# A nanobody against a bacterial multiphosphoryl transfer protein

The target is a bacterial multiphosphoryl transfer protein, possibly a single domain of it. The site spans its N-terminal segment, several strands and loops, and its C-terminal stretch.

Target sequence: MFQLSVQDIHPGEKAGDKEEAIRQVAAALVQAGNVAEGYVNGMLAREQQTSTFLGNGIAIPHGTTDTRDQVLKTGVQVFQFPEGVTWGDGQVAYVAIGIAASSDEHLGLLRQLTQY

Starting nanobody: QVQLVESGGGSVQAGGSLRLSCAASGNISDFITMGWFRQGPGKEREGVASILVKIRSAYYTDSVKGRFTISQDNAKNTIYLQMNSLKPEDTAMYFCAGLQLLESSRDGISIVLYWGRGTQVTVSS

Here is the predicted structure of the unmutated complex.
Amino acid sequence: MFQLSVQDIHPGEKAGDKEEAIRQVAAALVQAGNVAEGYVNGMLAREQQTSTFLGNGIAIPHGTTDTRDQVLKTGVQVFQFPEGVTWGDGQVAYVAIGIAASSDEHLGLLRQLTQY
Amino acid sequence: QVQLVESGGGSVQAGGSLRLSCAASGNISDFITMGWFRQGPGKEREGVASILVKIRSAYYTDSVKGRFTISQDNAKNTIYLQMNSLKPEDTAMYFCAGLQLLESSRDGISIVLYWGRGTQVTVSS
Repeated sequence: MFQLSVQDIHPGEKAGDKEEAIRQVAAALVQAGNVAEGYVNGMLAREQQTSTFLGNGIAIPHGTTDTRDQVLKTGVQVFQFPEGVTWGDGQVAYVAIGIAASSDEHLGLLRQLTQY
Repeated sequence: QVQLVESGGGSVQAGGSLRLSCAASGNISDFITMGWFRQGPGKEREGVASILVKIRSAYYTDSVKGRFTISQDNAKNTIYLQMNSLKPEDTAMYFCAGLQLLESSRDGISIVLYWGRGTQVTVSS
């Protein structure tokens, strides 16, 4: 199980657009020691390649594979945006999970697990 | 894997109350967030209420603030939605959802979103 501390969870946040949200998430990743300062540029570039919106109000901003050596420690920072953040194409994120991972492994995407 | 099972749906008159339960087959402290979504007839699924499980911080969509309350009972591995002052507009299938992050052996992260099968809430005028 991936373990988070309360310092990795940021409730009640606001952002005017997805770029502002990504910069907030990147700053938290830096402050937690997960990434170097330049990782934010990889996160913004990754978002422009294809949206990191998973659906159901959840986005997973993360860096391009060529910024993986700026990952100092694997981790995540969870942001809750109660008022929502527009994530393009009419999509709205209420949770952004900023991901610092140094592996080329595809980030998981079990978007729905149905037992019925 | 984890199963989420909702209960407590039903029919009530406007102004009434219902309490939904979502029992998890695993430890709810393993979730980052859990919450309630609803889908009305001909509408897209929308978020209703959610809770950051570790810190018990709740938030609500504007249309239910002051009327609905999400809560959790870690000992019973259950979250609840207390719905008061119900309106016909609250008529929907209500789904419980939970989000987990799993470690990969390759220093990666997997994101798993679990859904319940839903429970119907019908509010008549």

All structures and binding outcomes here are computed predictions, with no measurements behind them. Numbering runs sequentially along each chain, not by an antibody scheme. Each step changes the baseline, the best design so far. Residues belong to the binder unless marked as the target's.

## CDR3 and the CDR2 face

Step 1 is Asp107→His in CDR3, where the aspartate hydrogen-bonds to target Thr74 and Ser102. On this prediction, the change would weaken binding, so the baseline stays. The variant cannot be placed reliably; the larger ring may suit those hydroxyl-bearing partners less well than a carboxylate.

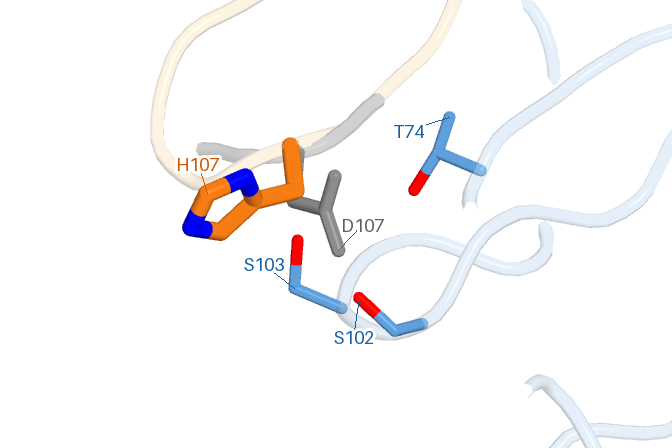
Asp107→His, with the old side chain gray, the new one orange, and target Thr74, Ser102 and Ser103 blue. Dashes in these pictures mark polar contacts in a single prediction; the description keeps to bonds found in a majority of the models.

Step 2 combines Leu52→Asp in CDR2 and Glu103→Asp in CDR3. Leu52 rests against target Ile9, Pro11 and Gln80, and Glu103 against target Phe2. Next to the baseline, the variant is predicted to bind far worse and is dropped. No dependable pose emerges. Burying a charge at 52 is a plausible cost, though the shorter side chain at 103 could contribute.

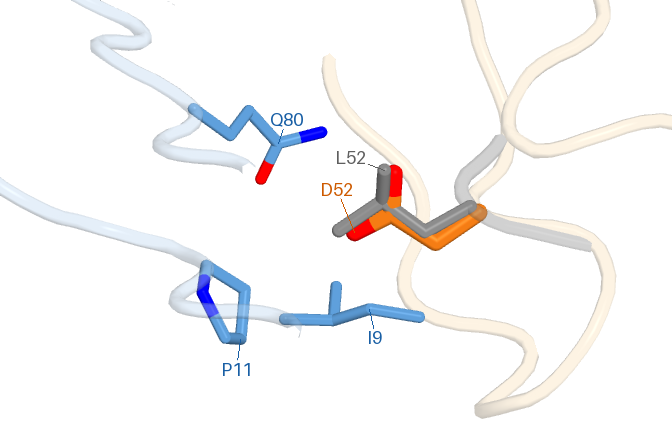
Leu52→Asp, laid onto the earlier design's pose, beside target Ile9, Pro11 and Gln80.

Step 3 is Ser50→Val, at a CDR2 serine that grazes target Gln80. According to the prediction, this makes the binder worse at holding the target, and serine stays. The variant's placement is uncertain, and so faint an original contact does not explain the loss.

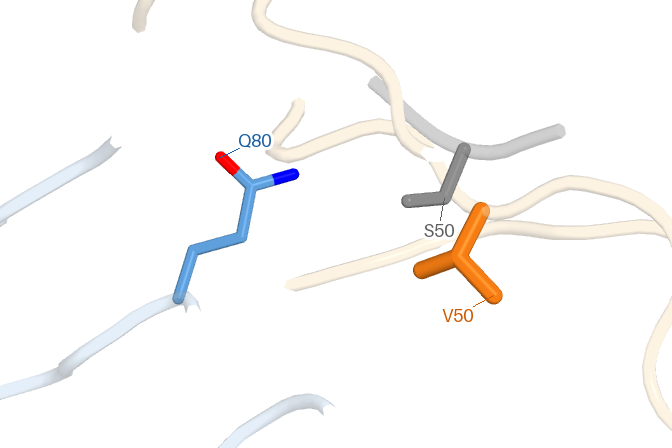
Ser50→Val beside target Gln80.

Step 4 is Ile55→Val in CDR2, where isoleucine meets target Val6 and Pro11. The computed effect is strongly favorable for binding, and this becomes the baseline. Valine keeps both partners and adds target Ile9. Ser57 gains hydrogen bonds to target Gln80, and framework Phe37 reaches target Asn56. Trimming one carbon probably lets the loop settle closer while remaining hydrophobic.

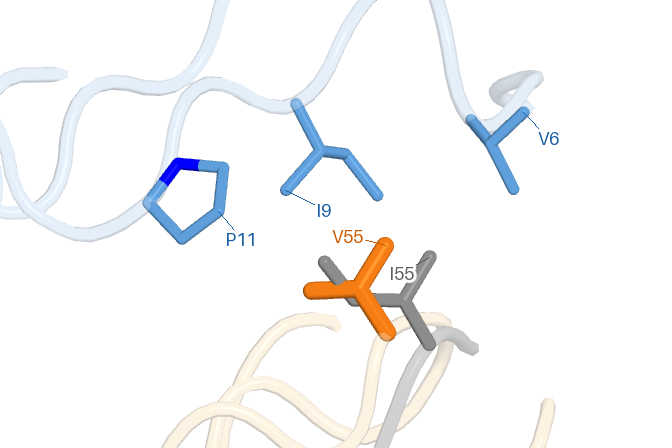
Ile55→Val among target Val6, Ile9 and Pro11.

Step 5 pairs Asp30→Phe in CDR1 with Tyr59→Asp in CDR2. Asp30 touches target Met1, while Tyr59 lies against target Pro82 and Tyr94. Introduced together, they are a large predicted setback for binding, and neither is kept. Phe30 adds target Gln3, Asp59 loses target Tyr94, and CDR3's backbone pairing shifts. Lost aromatic packing at 59 may matter, but neither change is isolated.

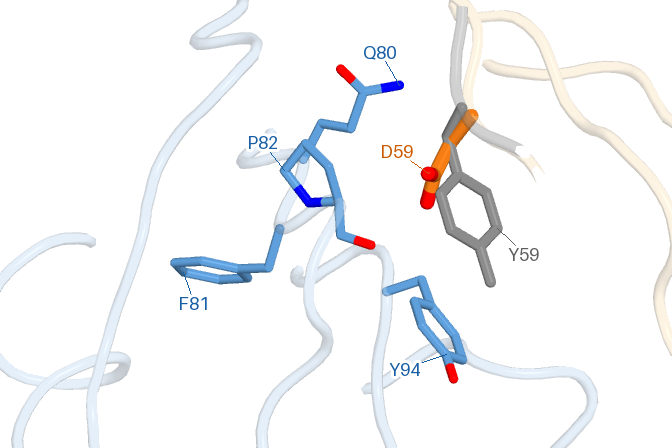
Tyr59→Asp near target Gln80, Phe81, Pro82 and Tyr94.

Step 6 is Leu52→Phe, at a leucine now contacting target Pro11 and Gln80. Binding is predicted to weaken, so leucine stays. The ring meets target Ile9, Val78 and Gln80 but leaves target Pro11. Lys54 loses target Ser5 and Val6, and Phe37 loses target Asn56, suggesting that the bulk unseats other contacts.

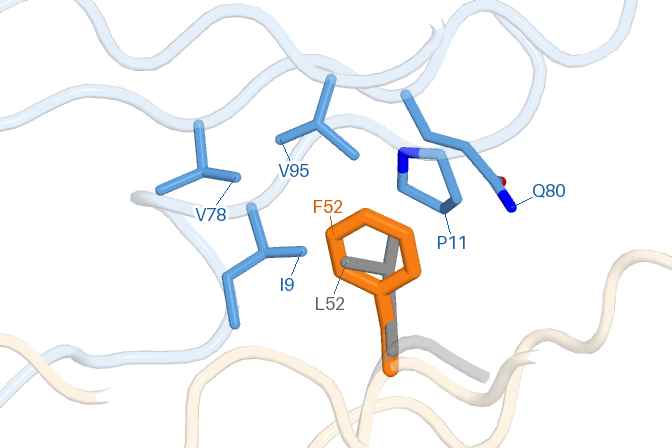
Leu52→Phe among target Ile9, Pro11, Val78, Gln80 and Val95.

## The CDR3 strand and neighboring loops

Step 7 is Ser110→Thr, at a CDR3 residue with no persistent target contact. The variant is expected to bind about as well as the baseline, which stands. Threonine only brushes target His106, while Gln3 loses target Gln115 and Leu101 loses target Ile97. The added methyl appears to offer little here.

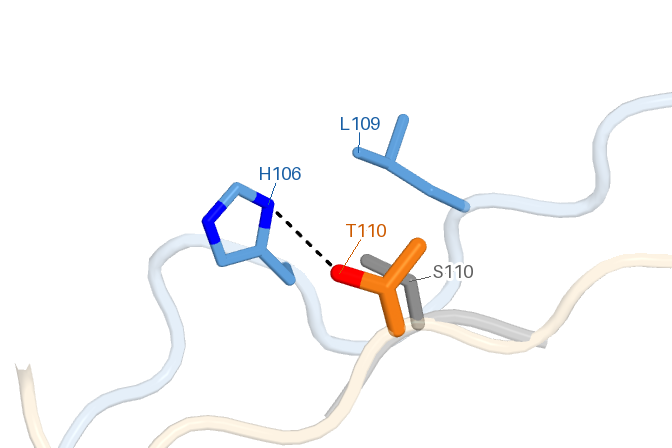
Ser110→Thr near target His106 and Leu109.

Step 8 combines Val55→Ile with Ile109→Met in CDR3. Val55 contacts target Val6, Ile9 and Pro11; Ile109 sits against target Phe2 and Thr74 and shares a backbone hydrogen bond with target Gly108. In the prediction, the pair makes the binder far worse at holding the target and is discarded. There is no trustworthy pose. Undoing step 4 could explain the loss, leaving methionine's role unclear.

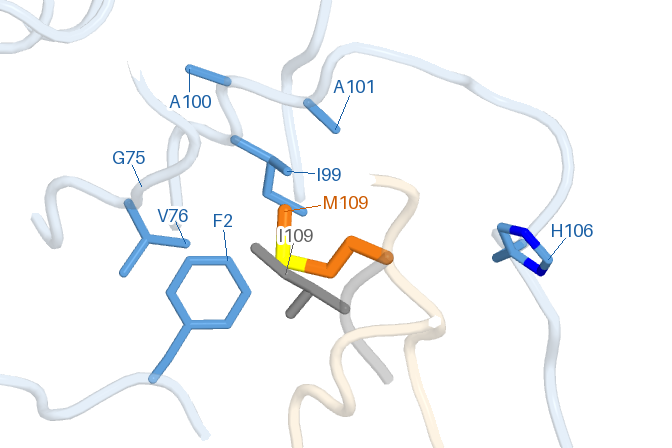
Ile109→Met with nearby target residues including Phe2, Val76, Ile99 and His106.

Step 9 pairs Lys54→Leu in CDR2 with Leu113→Phe in CDR3. Lys54 lies along target Ser5, Val6 and Ile9. Binder Leu113 touches target Asn56 and Gln112 and pairs its backbone with target Arg111 and Leu113. The modelled effect is favorable for binding, and both enter the baseline. Binder Leu54 keeps target Ser5 and Val6, while Phe113 trades the earlier contacts for target Leu54 and Ile58. The ring may suit that hydrophobic patch, though removing lysine's charge could also help.

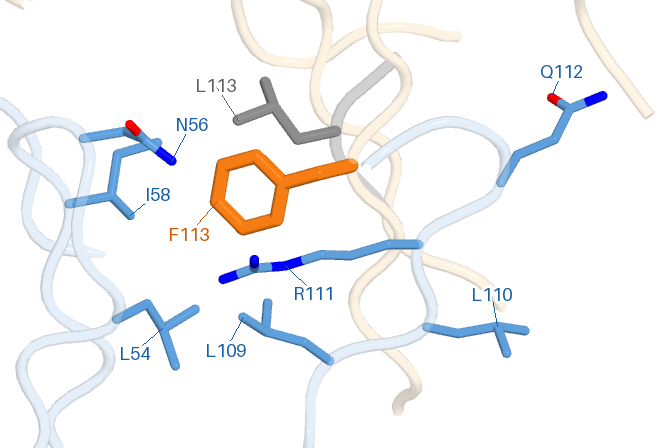
Leu113→Phe with nearby target residues including Leu54, Asn56, Ile58 and Gln112.

Step 10 brings Thr33→Leu in CDR1 and Ala58→Pro in CDR2. Thr33 has no lasting target contact, and Ala58 skims target Gln80. In this binder, the pair is a predicted improvement for binding and is carried forward. Leu33 reaches target Ile58 and Val95, while Pro58 remains marginal. Ile109 gains target Val76, though Ile32, Leu99 and Trp115 shed contacts. Leucine may fill a hydrophobic gap and proline may stiffen the backbone; their shares are unresolved.

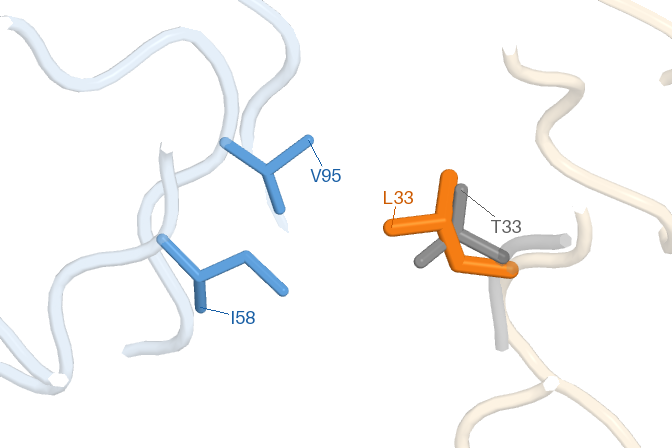
Thr33→Leu beside target Ile58 and Val95.

## Across the CDR2 and CDR3 patches

Step 11 combines Leu52→Met with Val112→Trp in CDR3. Leu52 contacts target Ile9, Pro11 and Gln80, and Val112 contacts target Arg111 and Leu113. On this prediction, binding would be weaker, so the baseline holds. Met52 exchanges target Pro11 for target Val78, as phenylalanine does. Trp112 merely grazes target Leu110, and Leu101 loses its backbone bond to target Phe2. Either side chain may fit poorly.

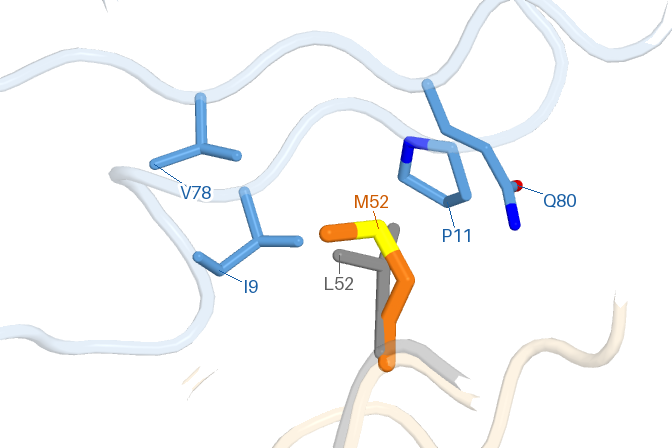
Leu52→Met among target Ile9, Pro11, Val78 and Gln80.

Step 12 is Pro58→Ala with Phe113→Leu. Pro58 brushes target Gln80; Phe113 now contacts target Leu54, Ile58, Leu110 and Gln112, with backbone bonds to target Arg111 and Leu113. Against the baseline, the variant is predicted to bind worse and is set aside. Ala58 still brushes target Gln80. The leucine keeps the backbone bonds but packs against only target Leu110. This points to the ring's wider reach, without excluding a role for proline.

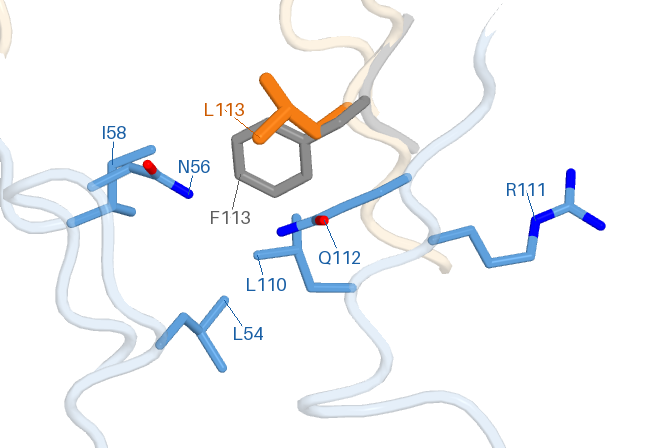
Phe113→Leu with nearby target residues including Leu54, Ile58, Leu110 and Gln112.

Step 13 pairs Leu54→His with Ile111→Trp in CDR3. Binder Leu54 meets target Leu4, Ser5 and Ile9. Ile111 nestles among target Leu54, Ile60 and Leu110, its backbone bonded to target Arg111. As computed, the binder becomes far worse at holding the target, and both changes are dropped. No reliable pose results. Tryptophan may overfill its niche, or histidine may be too polar for its neighbors.

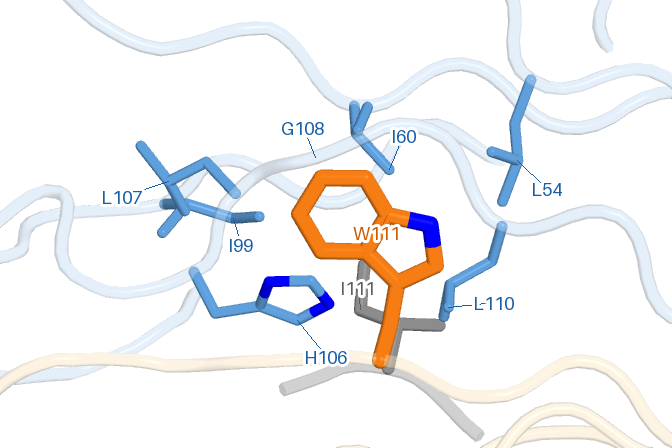
Ile111→Trp with nearby target residues including Leu54, Ile60, Ile99 and Leu110.

Step 14 makes Leu52→Thr and Ser57→Arg in CDR2. Leu52 touches target Ile9, Pro11 and Gln80, and Ser57 hydrogen-bonds to that glutamine. The predicted effect is strongly unfavorable for binding, leaving the baseline in place. Thr52 retains only target Ile9, and Arg57 gives up the hydrogen bonds to lie against target Pro11. Ser50 now bonds to target Gln80, apparently without making up for the lost packing and polar contacts.

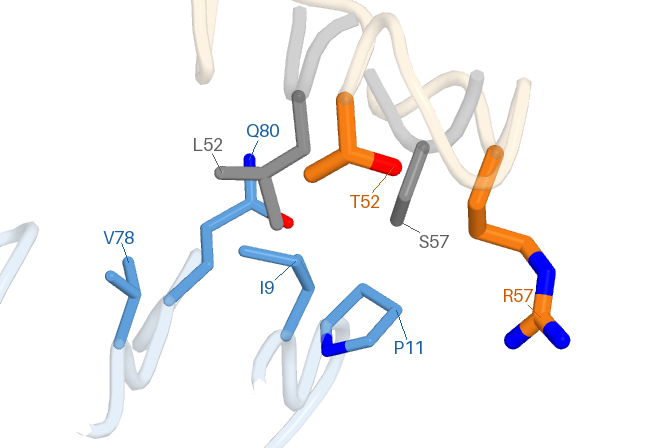
Leu52→Thr and Ser57→Arg near target Ile9, Pro11, Val78 and Gln80.

Step 15 is Arg106→Ser in CDR3, where arginine lightly touches target Ser103 and Glu105. Introduced here, it is a neutral change for predicted binding, and the baseline stays. Serine just reaches target Ser103, Ile32 regains target Val78, and Ile109 loses target Val76. The positive charge seems to contribute little.

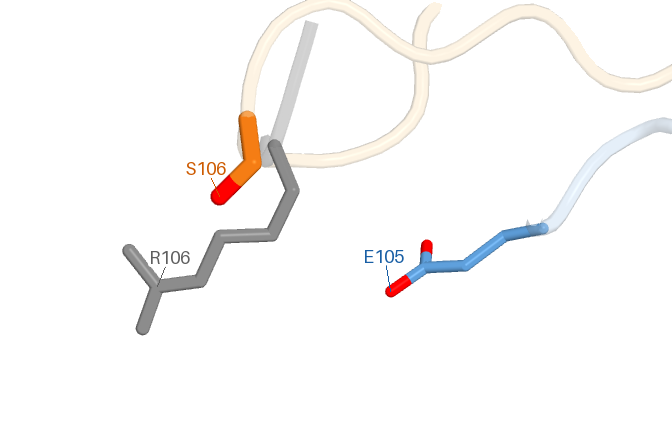
Arg106→Ser near target Glu105.

## The whole interface

The best design is the baseline from step 10, carrying Thr33→Leu, Lys54→Leu, Ile55→Val, Ala58→Pro and Leu113→Phe. It is predicted to bind far better than the start, with a confidently modelled interface.

Final nanobody: QVQLVESGGGSVQAGGSLRLSCAASGNISDFILMGWFRQGPGKEREGVASILVLVRSPYYTDSVKGRFTISQDNAKNTIYLQMNSLKPEDTAMYFCAGLQLLESSRDGISIVFYWGRGTQVTVSS

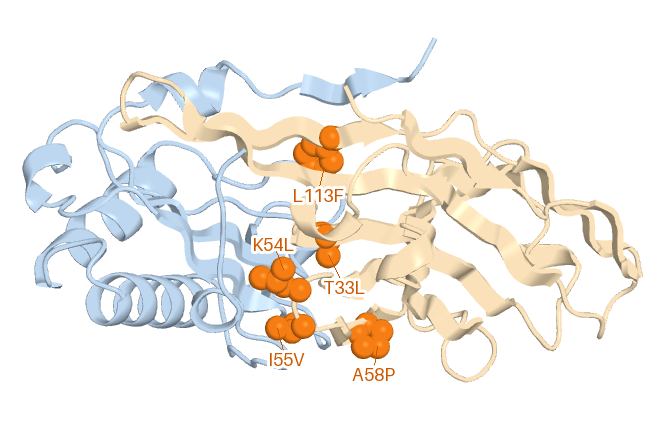
The final complex, with the target pale blue, the binder pale orange, and side chains that differ from the start as orange spheres.

The predictions favor closely sized hydrophobic side chains around target Val6, Ile9 and Pro11. The clearest preferences are valine over isoleucine at 55 and leucine over phenylalanine at 52. Paired changes support, less directly, leucine at 54, and Leu33 and an aromatic Phe113 against target Ile58.

The favored design also keeps Tyr59 against target Pro82 and Tyr94, and aliphatic side chains at 101, 109, 111 and 112. CDR3's backbone pairs with target Phe2, Arg111 and Leu113, while small, polar Ser57 bonds to target Gln80. Positions 106 and 110 tolerate the changes tried.

The predictions disfavor valine at 50, histidine at 107 and every variant that replaces Leu52. On the weaker evidence of paired changes, they also argue against tryptophan at 111 or 112 and against Arg57 or Asp59.